The target is the TilS substrate-binding domain-containing protein from Streptomyces.

Target sequence: LGKGVVEALARTAQLSRDDADALDVWAGQAEATVRDAAGLLECAKLYALPPAVRRRILRRAAIEAGAPAGSLFARHIEEVDRLITGWRGQGAINLPGKVVAQRQGGRLVIRQG

Starting nanobody, numbered sequentially along the chain: QVQLVESGGGLVQAGGSLRLSCTASGRTDSIRFMAWFRQAPGKERDRVSAILLSKGIPWYHDSVKGRFTISRDNAKNTVYLQMNSLKPEDTAVYYCAAIRGKSFWSVSDVDYWGQGTQVTVSS

A model of the two together, with the target as the first chain:
């Protein structure tokens, strides 16, 4: 009976959206704990967060700095995330909207530039 | 209607380890997070650790990071808190918490509490 399968799929999709919403709430709450007194993101504290939470913080910061949400893809966030998880002295990451992400002195700076 | 039963508390010397368990029964299918809170004498109940049950993603208070590990066994409706390198300041009643909503950030977010289990760390 196809009705029961459709209802089970709809329930699964709703649970996934609810989990995504919960992770968004978590990221919003955790963001204050990873910013320093100047408002810069501390890479060591970001590193300690689960990837799902950390990447949400990075996306929020990029959008706040001016990156168009519709042009900001997972590959962009993954490149910024490598400044935290795979730091080797690499240069700034260019993001849509002329936003630049750069690591300086253990801090992540995301701004238009 | 959810009941939470904790176990595993006790007395241990500083540097020692304990493992807490919390088993949920009843209408558990709506629980999104399970968490551990603790209340030291004269203090308010505060967050220790939480886990998003569906994905196993953990959160830790800064005071316990690197020492405590939360884990889950969804088949048994059980979460665990492995507590290593215990310090006298970890002495508290530890409470299991179940949360249906989107946040575990405060006591007001908690829908169900366990009875608590005492953990005492001697110096």
């Amino acid at each position: 009976l196809g009705k029961g399968v459709v209802e089970a799929l709809a329930r699964t999709a709703q649970l996934s959206r609810d989990d995504a919403d919960a992770l968004d709430v978590w990221a919003g709450q955790a963001e204050a704990t990873v910013r320093d007194a100047a408002g810069l993101l501390e890479c060591a504290k970001l590193y300690a967060l689960p990837p799902a939470v950390r990447r949400r913080i990075l996306r929020r910061a990029a959008i706040e700095a001016g990156a168009p949400a519709g042009s900001l893809f997972a590959r962009h966030i993954e490149e910024v995330d490598r400044l935290i998880t795979g730091w080797r002295g690499q240069g700034a990451i260019n993001l849509p909207g002329k936003v630049v992400a750069q690591r300086q002195g253990g801090r992540l700076v995301i701004r238009q530039g | 209607q959810v009941q939470l039963v904790e176990s595993g508390g006790g007395l241990v010397q500083a540097g020692g380890s304990l493992r807490l368990s919390c088993t949920a029964s009843g209408r558990t299918d709506s629980i999104r997070f399970m968490a551990w809170f603790r209340q030291a004498p004269g203090k308010e109940r505060d967050r220790v650790s939480a886990i998003l049950l569906s994905k196993g993603i953990p959160w830790y208070h800064d005071s316990v990071k690197g020492r405590f590990t939360i884990s889950r066994d969804n088949a048994k409706n059980t979460v665990y808190l492995q507590m290593n390198s215990l310090k006298p300041e970890d002495t508290a009643v530890y409470y299991c918490a179940a949360i249906r909503g989107k946040s575990f950030w405060s006591v007001s977010d908690v829908d169900y509490w366990g009875q608590g289990t005492q953990v005492t760390v001697s110096s």

All structures and binding effects here are computed predictions, not measurements, and may be mistaken.

The first variant is R32K+P58F+F104L. The binder's R32, in CDR1, forms salt bridges with the target's D18 and D19, while P58 in CDR2 grazes target W26 and P50, and F104 in CDR3 rests against W26. Predicted binding goes down sharply. No reliable pose emerges. Losing arginine's broad charged head or an aromatic partner for W26 could matter, but the effects cannot be separated.

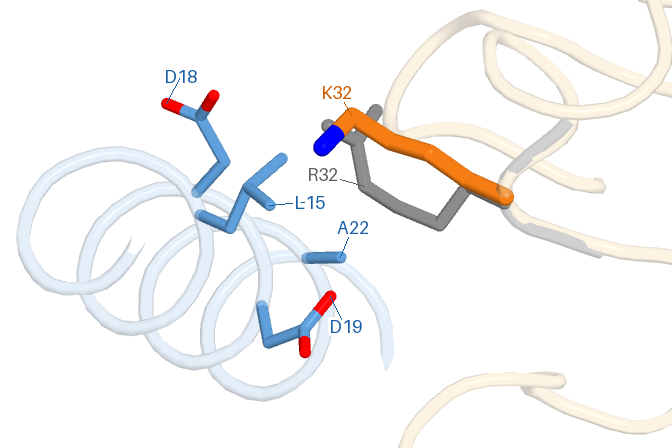
R32K is overlaid on the earlier pose near target D18 and D19, with the old side chain gray, the new one orange and target residues blue. Only one of the repeated predictions is pictured each time, with dashes for its possible hydrogen bonds; the discussion ignores those that don't recur across predictions.

In F33W+S54H+K102A, the original F33 lies against target A22 and W26, S54 hydrogen-bonds to target D19, and K102 touches target A22 and pairs with D21. This binder is predicted to engage the target far less tightly than the running best, still the starting design. Its placement is uncertain. Alanine cannot keep the salt bridge, and tryptophan may crowd the helix.

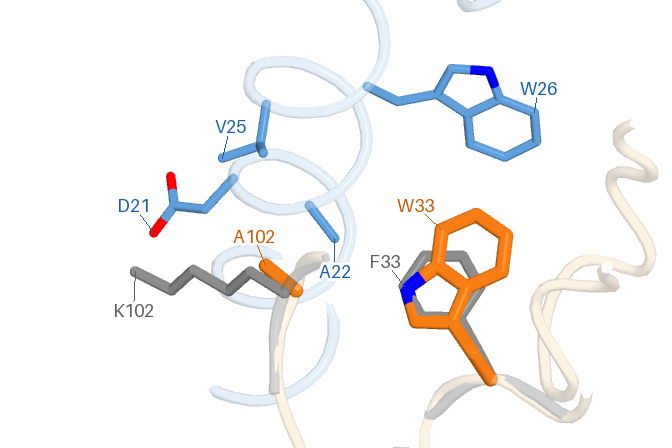
K102A and F33W are overlaid on the earlier pose beside target D21, A22, V25 and W26.

S54G+I57F+W59F alters CDR2, where S54 bonds to target D19, I57 nestles among target L23, W26 and P50, and W59 also meets W26. Modelled binding suffers heavily. No dependable complex forms, perhaps because a hydrogen bond disappears while two hydrophobic contacts change shape.

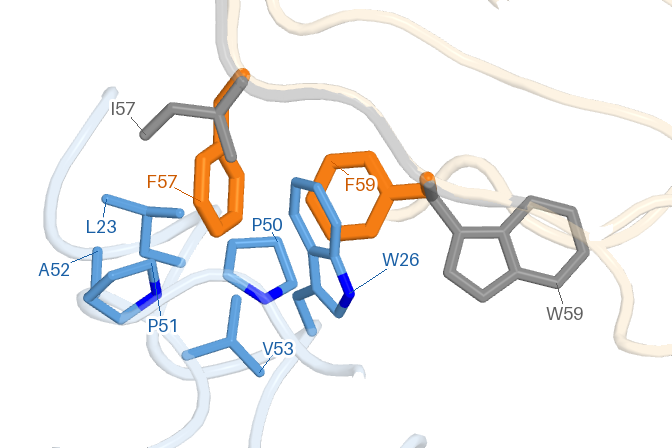
I57F and W59F are overlaid on the earlier pose near target L23, W26 and P50.

R32K+F33D+K102F replaces both residues that pair with the target's aspartates, along with the ring covering its A22 and W26. Expected binding falls steeply. The model finds no convincing arrangement. Removing a positive charge and adding a negative one plausibly suits this acidic surface poorly.

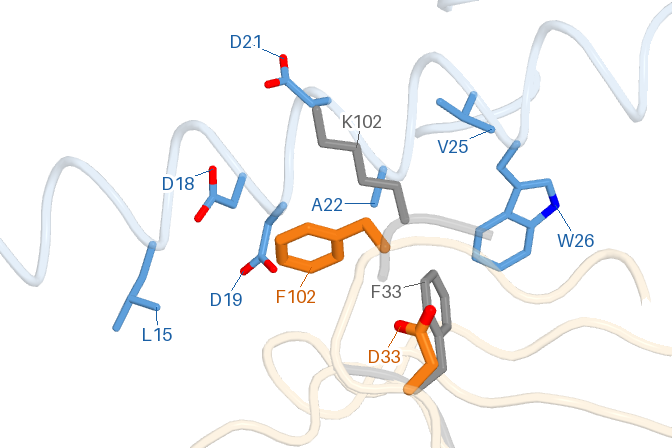
K102F and F33D are overlaid on the earlier pose near target D21, A22 and W26.

W105F changes a CDR3 residue that leans on target Q29. The resulting binder is predicted to hold about as tightly as the running best. Phenylalanine keeps that contact, suggesting that a smaller ring suffices here. The starting design is retained.

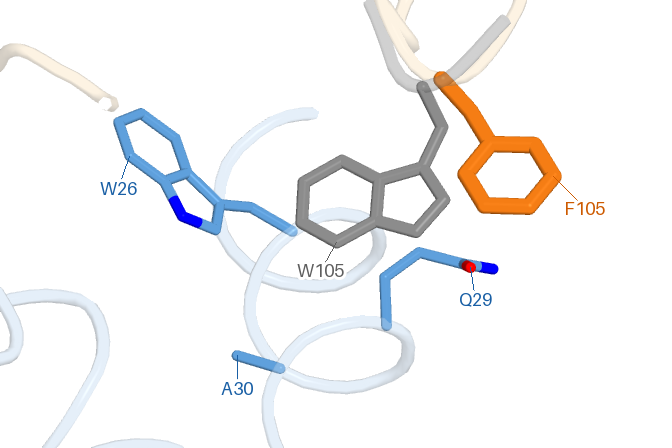
W105F is shown beside target W26, Q29 and A30.

S54R replaces the serine hydrogen-bonded to target D19. Predicted binding improves. The arginine forms a salt bridge with D19 and also reaches target L15. Its charged tip and long hydrocarbon stem probably suit a site where an acid lies beside a nonpolar side chain. This variant becomes the running best, and R54 is carried forward.

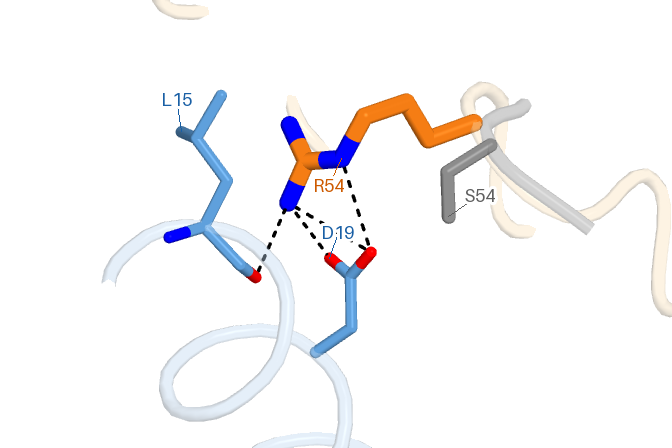
S54R is shown with target L15 and D19.

K55L changes the neighboring lysine, which rests against target D19. Computed binding essentially stays put. Leucine maintains the contact, although the binder's R32 loses its salt bridge to D19. Neither that bridge nor the charge at position 55 appears essential in this setting. The change is not kept.

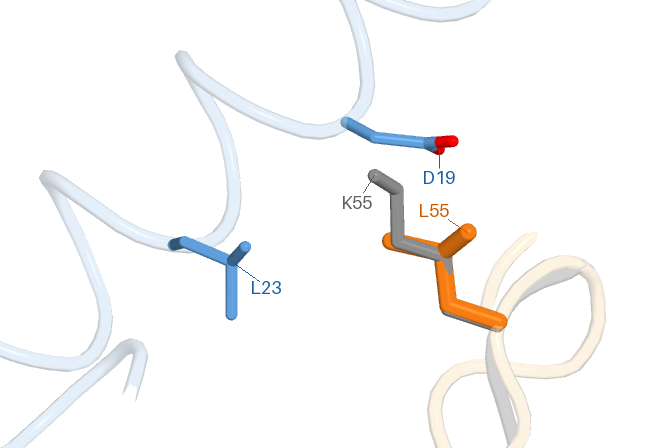
K55L is shown near target D19 and L23.

P58A replaces the proline that only brushes target W26 and P50. This binder is expected to engage about as tightly as the running best. Alanine is equally peripheral, and the binder's R32 gains some packing against target D18. Proline's rigid ring seems dispensable, but the running best is unchanged.

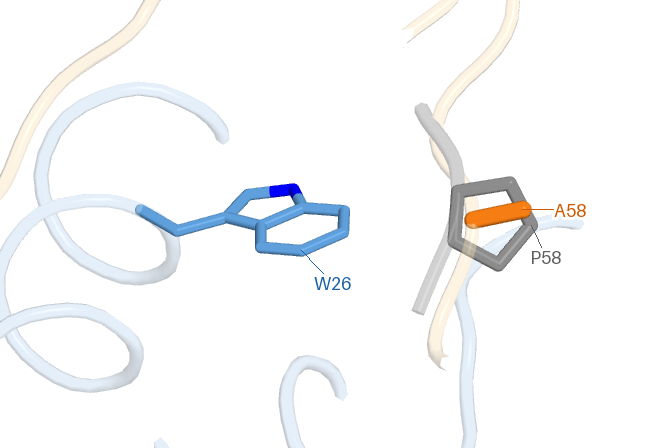
P58A is shown near target W26.

K55L+W59Y+W105F comes next. In the running best, K55 touches target D19, W59 touches target W26, and W105 spans target W26, Q29 and A30. Predicted binding suffers greatly. The binder adopts a different pose, with L55 on target D18, Y59 on target Q29, and F105 against the target's A27, G28, E31, I57 and R60. K55L and W105F were each tolerated alone, but that does not single out W59Y, since shrinking two tryptophans together may be what unsettles the pose.

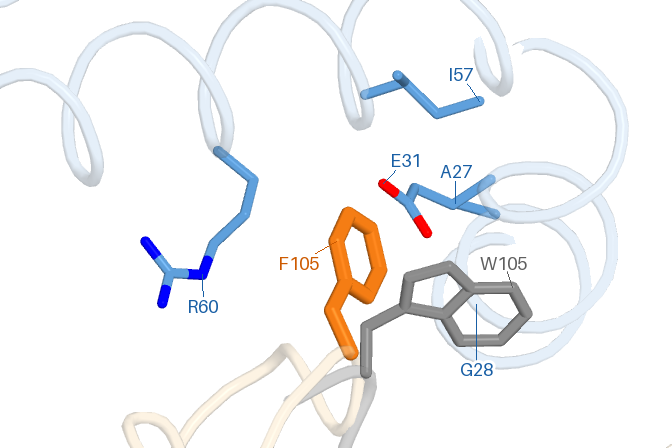
W105F is shown near target A27, G28, E31, I57 and R60, with the earlier binder overlaid on the variant's pose.

I57Q changes only the binder's isoleucine among target L23, W26 and P50. Modelled binding drops sharply. No credible pose remains. The likely reason is that this nonpolar patch fits a branched hydrocarbon and offers a polar amide little to replace the water it would shed.

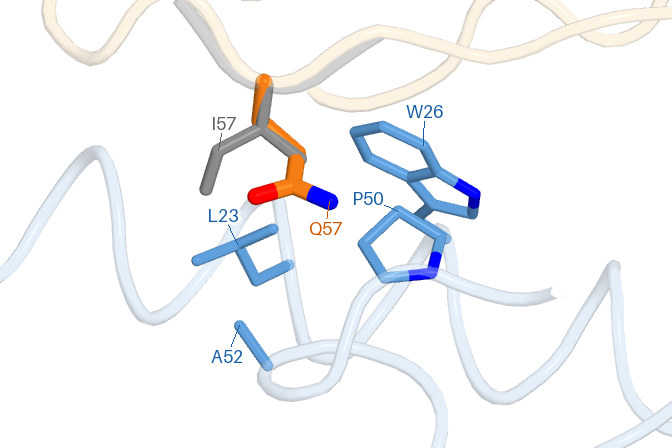
I57Q is overlaid on the earlier pose among target L23, W26, P50 and A52.

R32T+F33L+K55R alters the arginine paired with target D18 and D19, the ring on target A22 and W26, and the lysine beside D19. The variant is predicted to bind far less tightly than the running best. It cannot be placed with confidence. K55R preserves charge, so the lost salt bridges and aromatic surface in CDR1 are the more natural suspects, though neither is isolated.

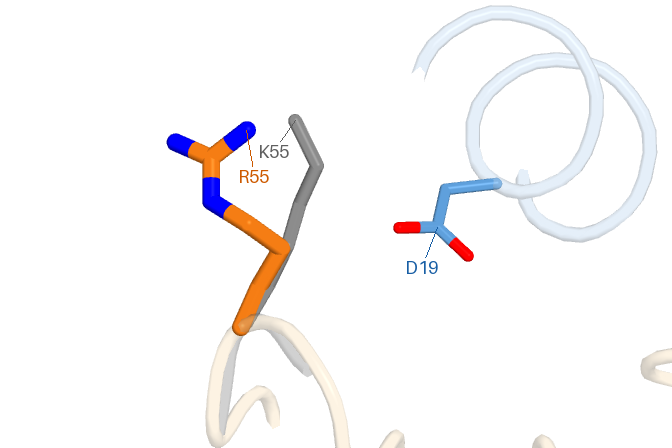
K55R is overlaid on the earlier pose beside target D19.

In R54S+K102P+W105L, the outgoing R54 contacts target L15 and D19, K102 contacts target D21 and A22, and W105 covers target W26, Q29 and A30. Expected binding suffers badly. The complex has no well-defined arrangement. Two salt-bridging residues and an aromatic ring go at once, and proline may also distort CDR3.

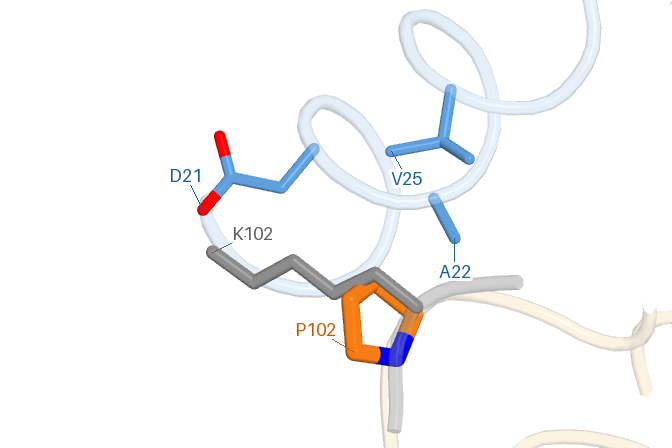
K102P is shown near target D21, A22 and V25.

F104I replaces just the CDR3 phenylalanine lying against target W26. Predicted binding goes down steeply. The model no longer settles on a pose. Isoleucine is also hydrophobic, so the site probably needs the reach or flat face of the ring. This could also help explain the earlier result with F104L.

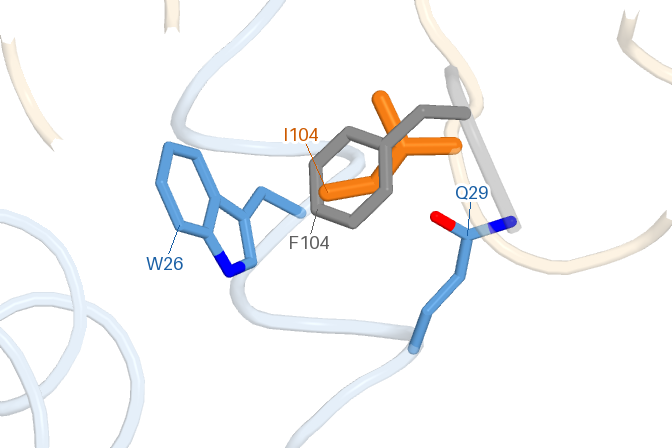
F104I is shown near target W26 and Q29.

R54M+F104M+W105N changes the arginine on target L15 and D19 and the two CDR3 rings around target W26, Q29 and A30. This binder is modelled as engaging much less tightly than the running best. Its position is unresolved. Methionine cannot form a salt bridge at 54 or supply a ring at 104, and asparagine offers less packing surface at 105. Any of these could contribute.

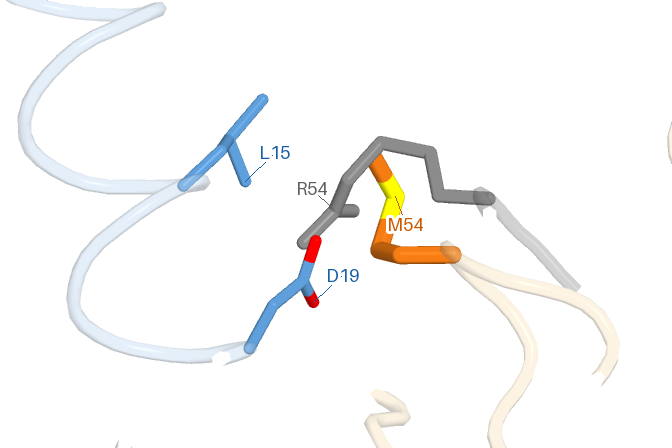
R54M is shown beside target L15 and D19.

I57V+S103F+F104I involves the isoleucine on target L23, W26 and P50, the serine hydrogen-bonded to target Q29, and the ring on W26. Computed binding suffers severely. Again no trustworthy pose results. F104I had that effect alone, so little can be concluded about the other two changes.

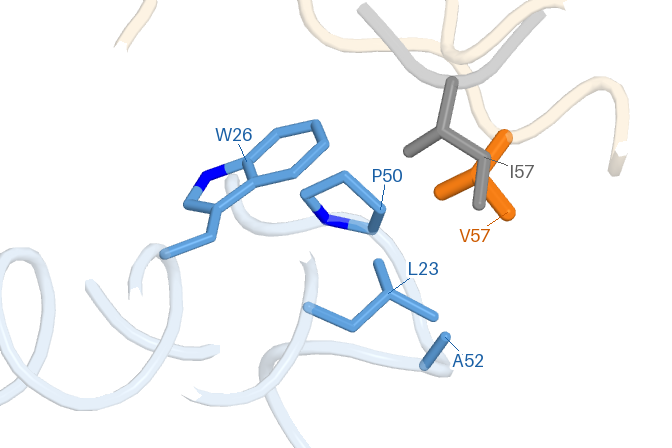
I57V is shown among target L23, W26, P50 and A52.

In P58F+W59Y+S106D, the original P58 skims target W26 and P50, W59 presses on W26, and S106 in CDR3 has no lasting target contact. Predicted binding goes up substantially. F58 remains peripheral, Y59 still meets W26, and D106 has no stable partner on the target. Elsewhere, the binder's R32 and K102 both gain packing against target D18. The new side chains' own contacts do not explain the gain, which may reflect a subtle reseating of the loops. P58F and W59Y each appeared in a much weaker predicted binder, so context seems to matter and no single change can be credited. All three are carried into the new running best.

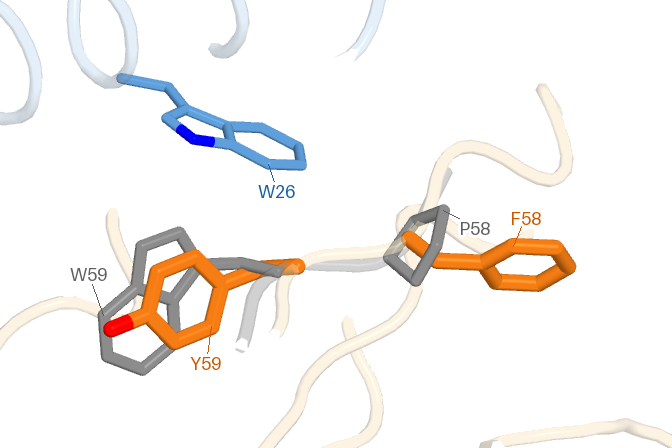
P58F and W59Y are shown near target W26.

R54S+F58T+Y59W changes the arginine on target L15 and D19, the phenylalanine at the fringe of target W26 and P50, and the tyrosine on W26. This binder is predicted to engage far less tightly than the running best. S54 keeps only a hydrogen bond to D19, T58 stays marginal, and W59 touches W26. The binder's K102 also loses its packing and salt bridge with target D18. A thinner charge network is a plausible cause, consistent with the earlier benefit of S54R, though all three changes may contribute.

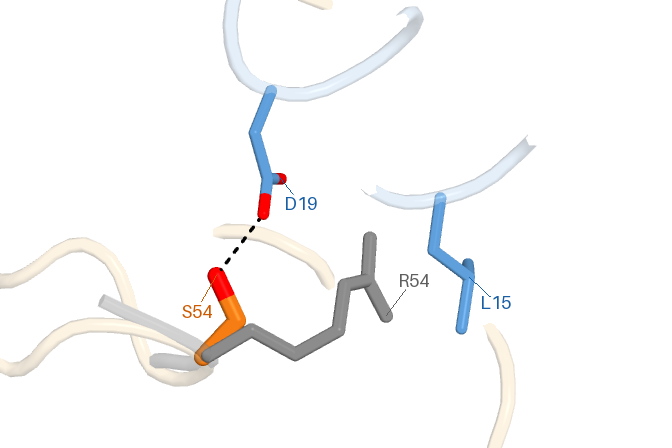
R54S is shown with target L15 and D19.

The best design overall carries S54R+P58F+W59Y+S106D. It has a confidently modelled interface and is predicted to bind far better than the starting nanobody.

Final sequence: QVQLVESGGGLVQAGGSLRLSCTASGRTDSIRFMAWFRQAPGKERDRVSAILLRKGIFYYHDSVKGRFTISRDNAKNTVYLQMNSLKPEDTAVYYCAAIRGKSFWDVSDVDYWGQGTQVTVSS

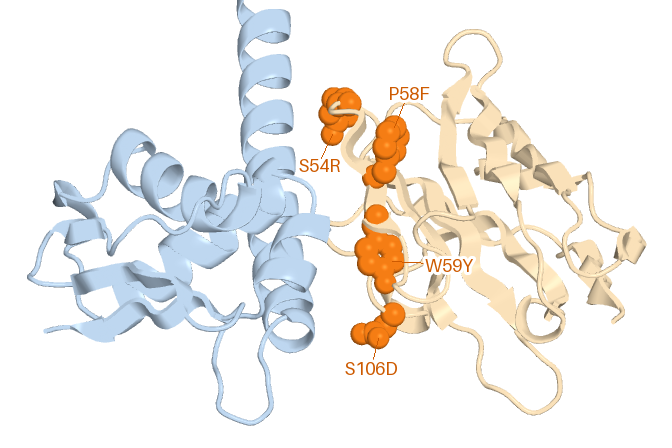
The final complex is shown with the target pale blue, the binder pale orange and side chains that differ from the start as orange spheres.

The predictions favor a binder that meets two neighboring features of the target's helical surface. The acidic cluster of D18, D19 and D21 calls for long, positively charged side chains, supplied by the binder's R32, R54 and K102. Arginine at 54, which also reaches target L15, has the most direct support.

The hydrophobic patch around target A22, L23, W26 and P50 calls for closely fitting nonpolar partners. These are branched aliphatic side chains at binder positions 52 and 57, and aromatic rings at 33, 59 and 104. The favored design has tyrosine at 59, together with F58 and D106. Farther along, the binder's S103 hydrogen-bonds to target Q29, and W105 covers Q29 and A30.

Binder positions 55, 58 and 105 each tolerate the single change tried there, but tolerance may not survive further changes. The predictions argue most clearly against a polar amide at 57 and against giving up the ring at 104. Less directly, they disfavor stripping positive charge from the residues that face the target's aspartates.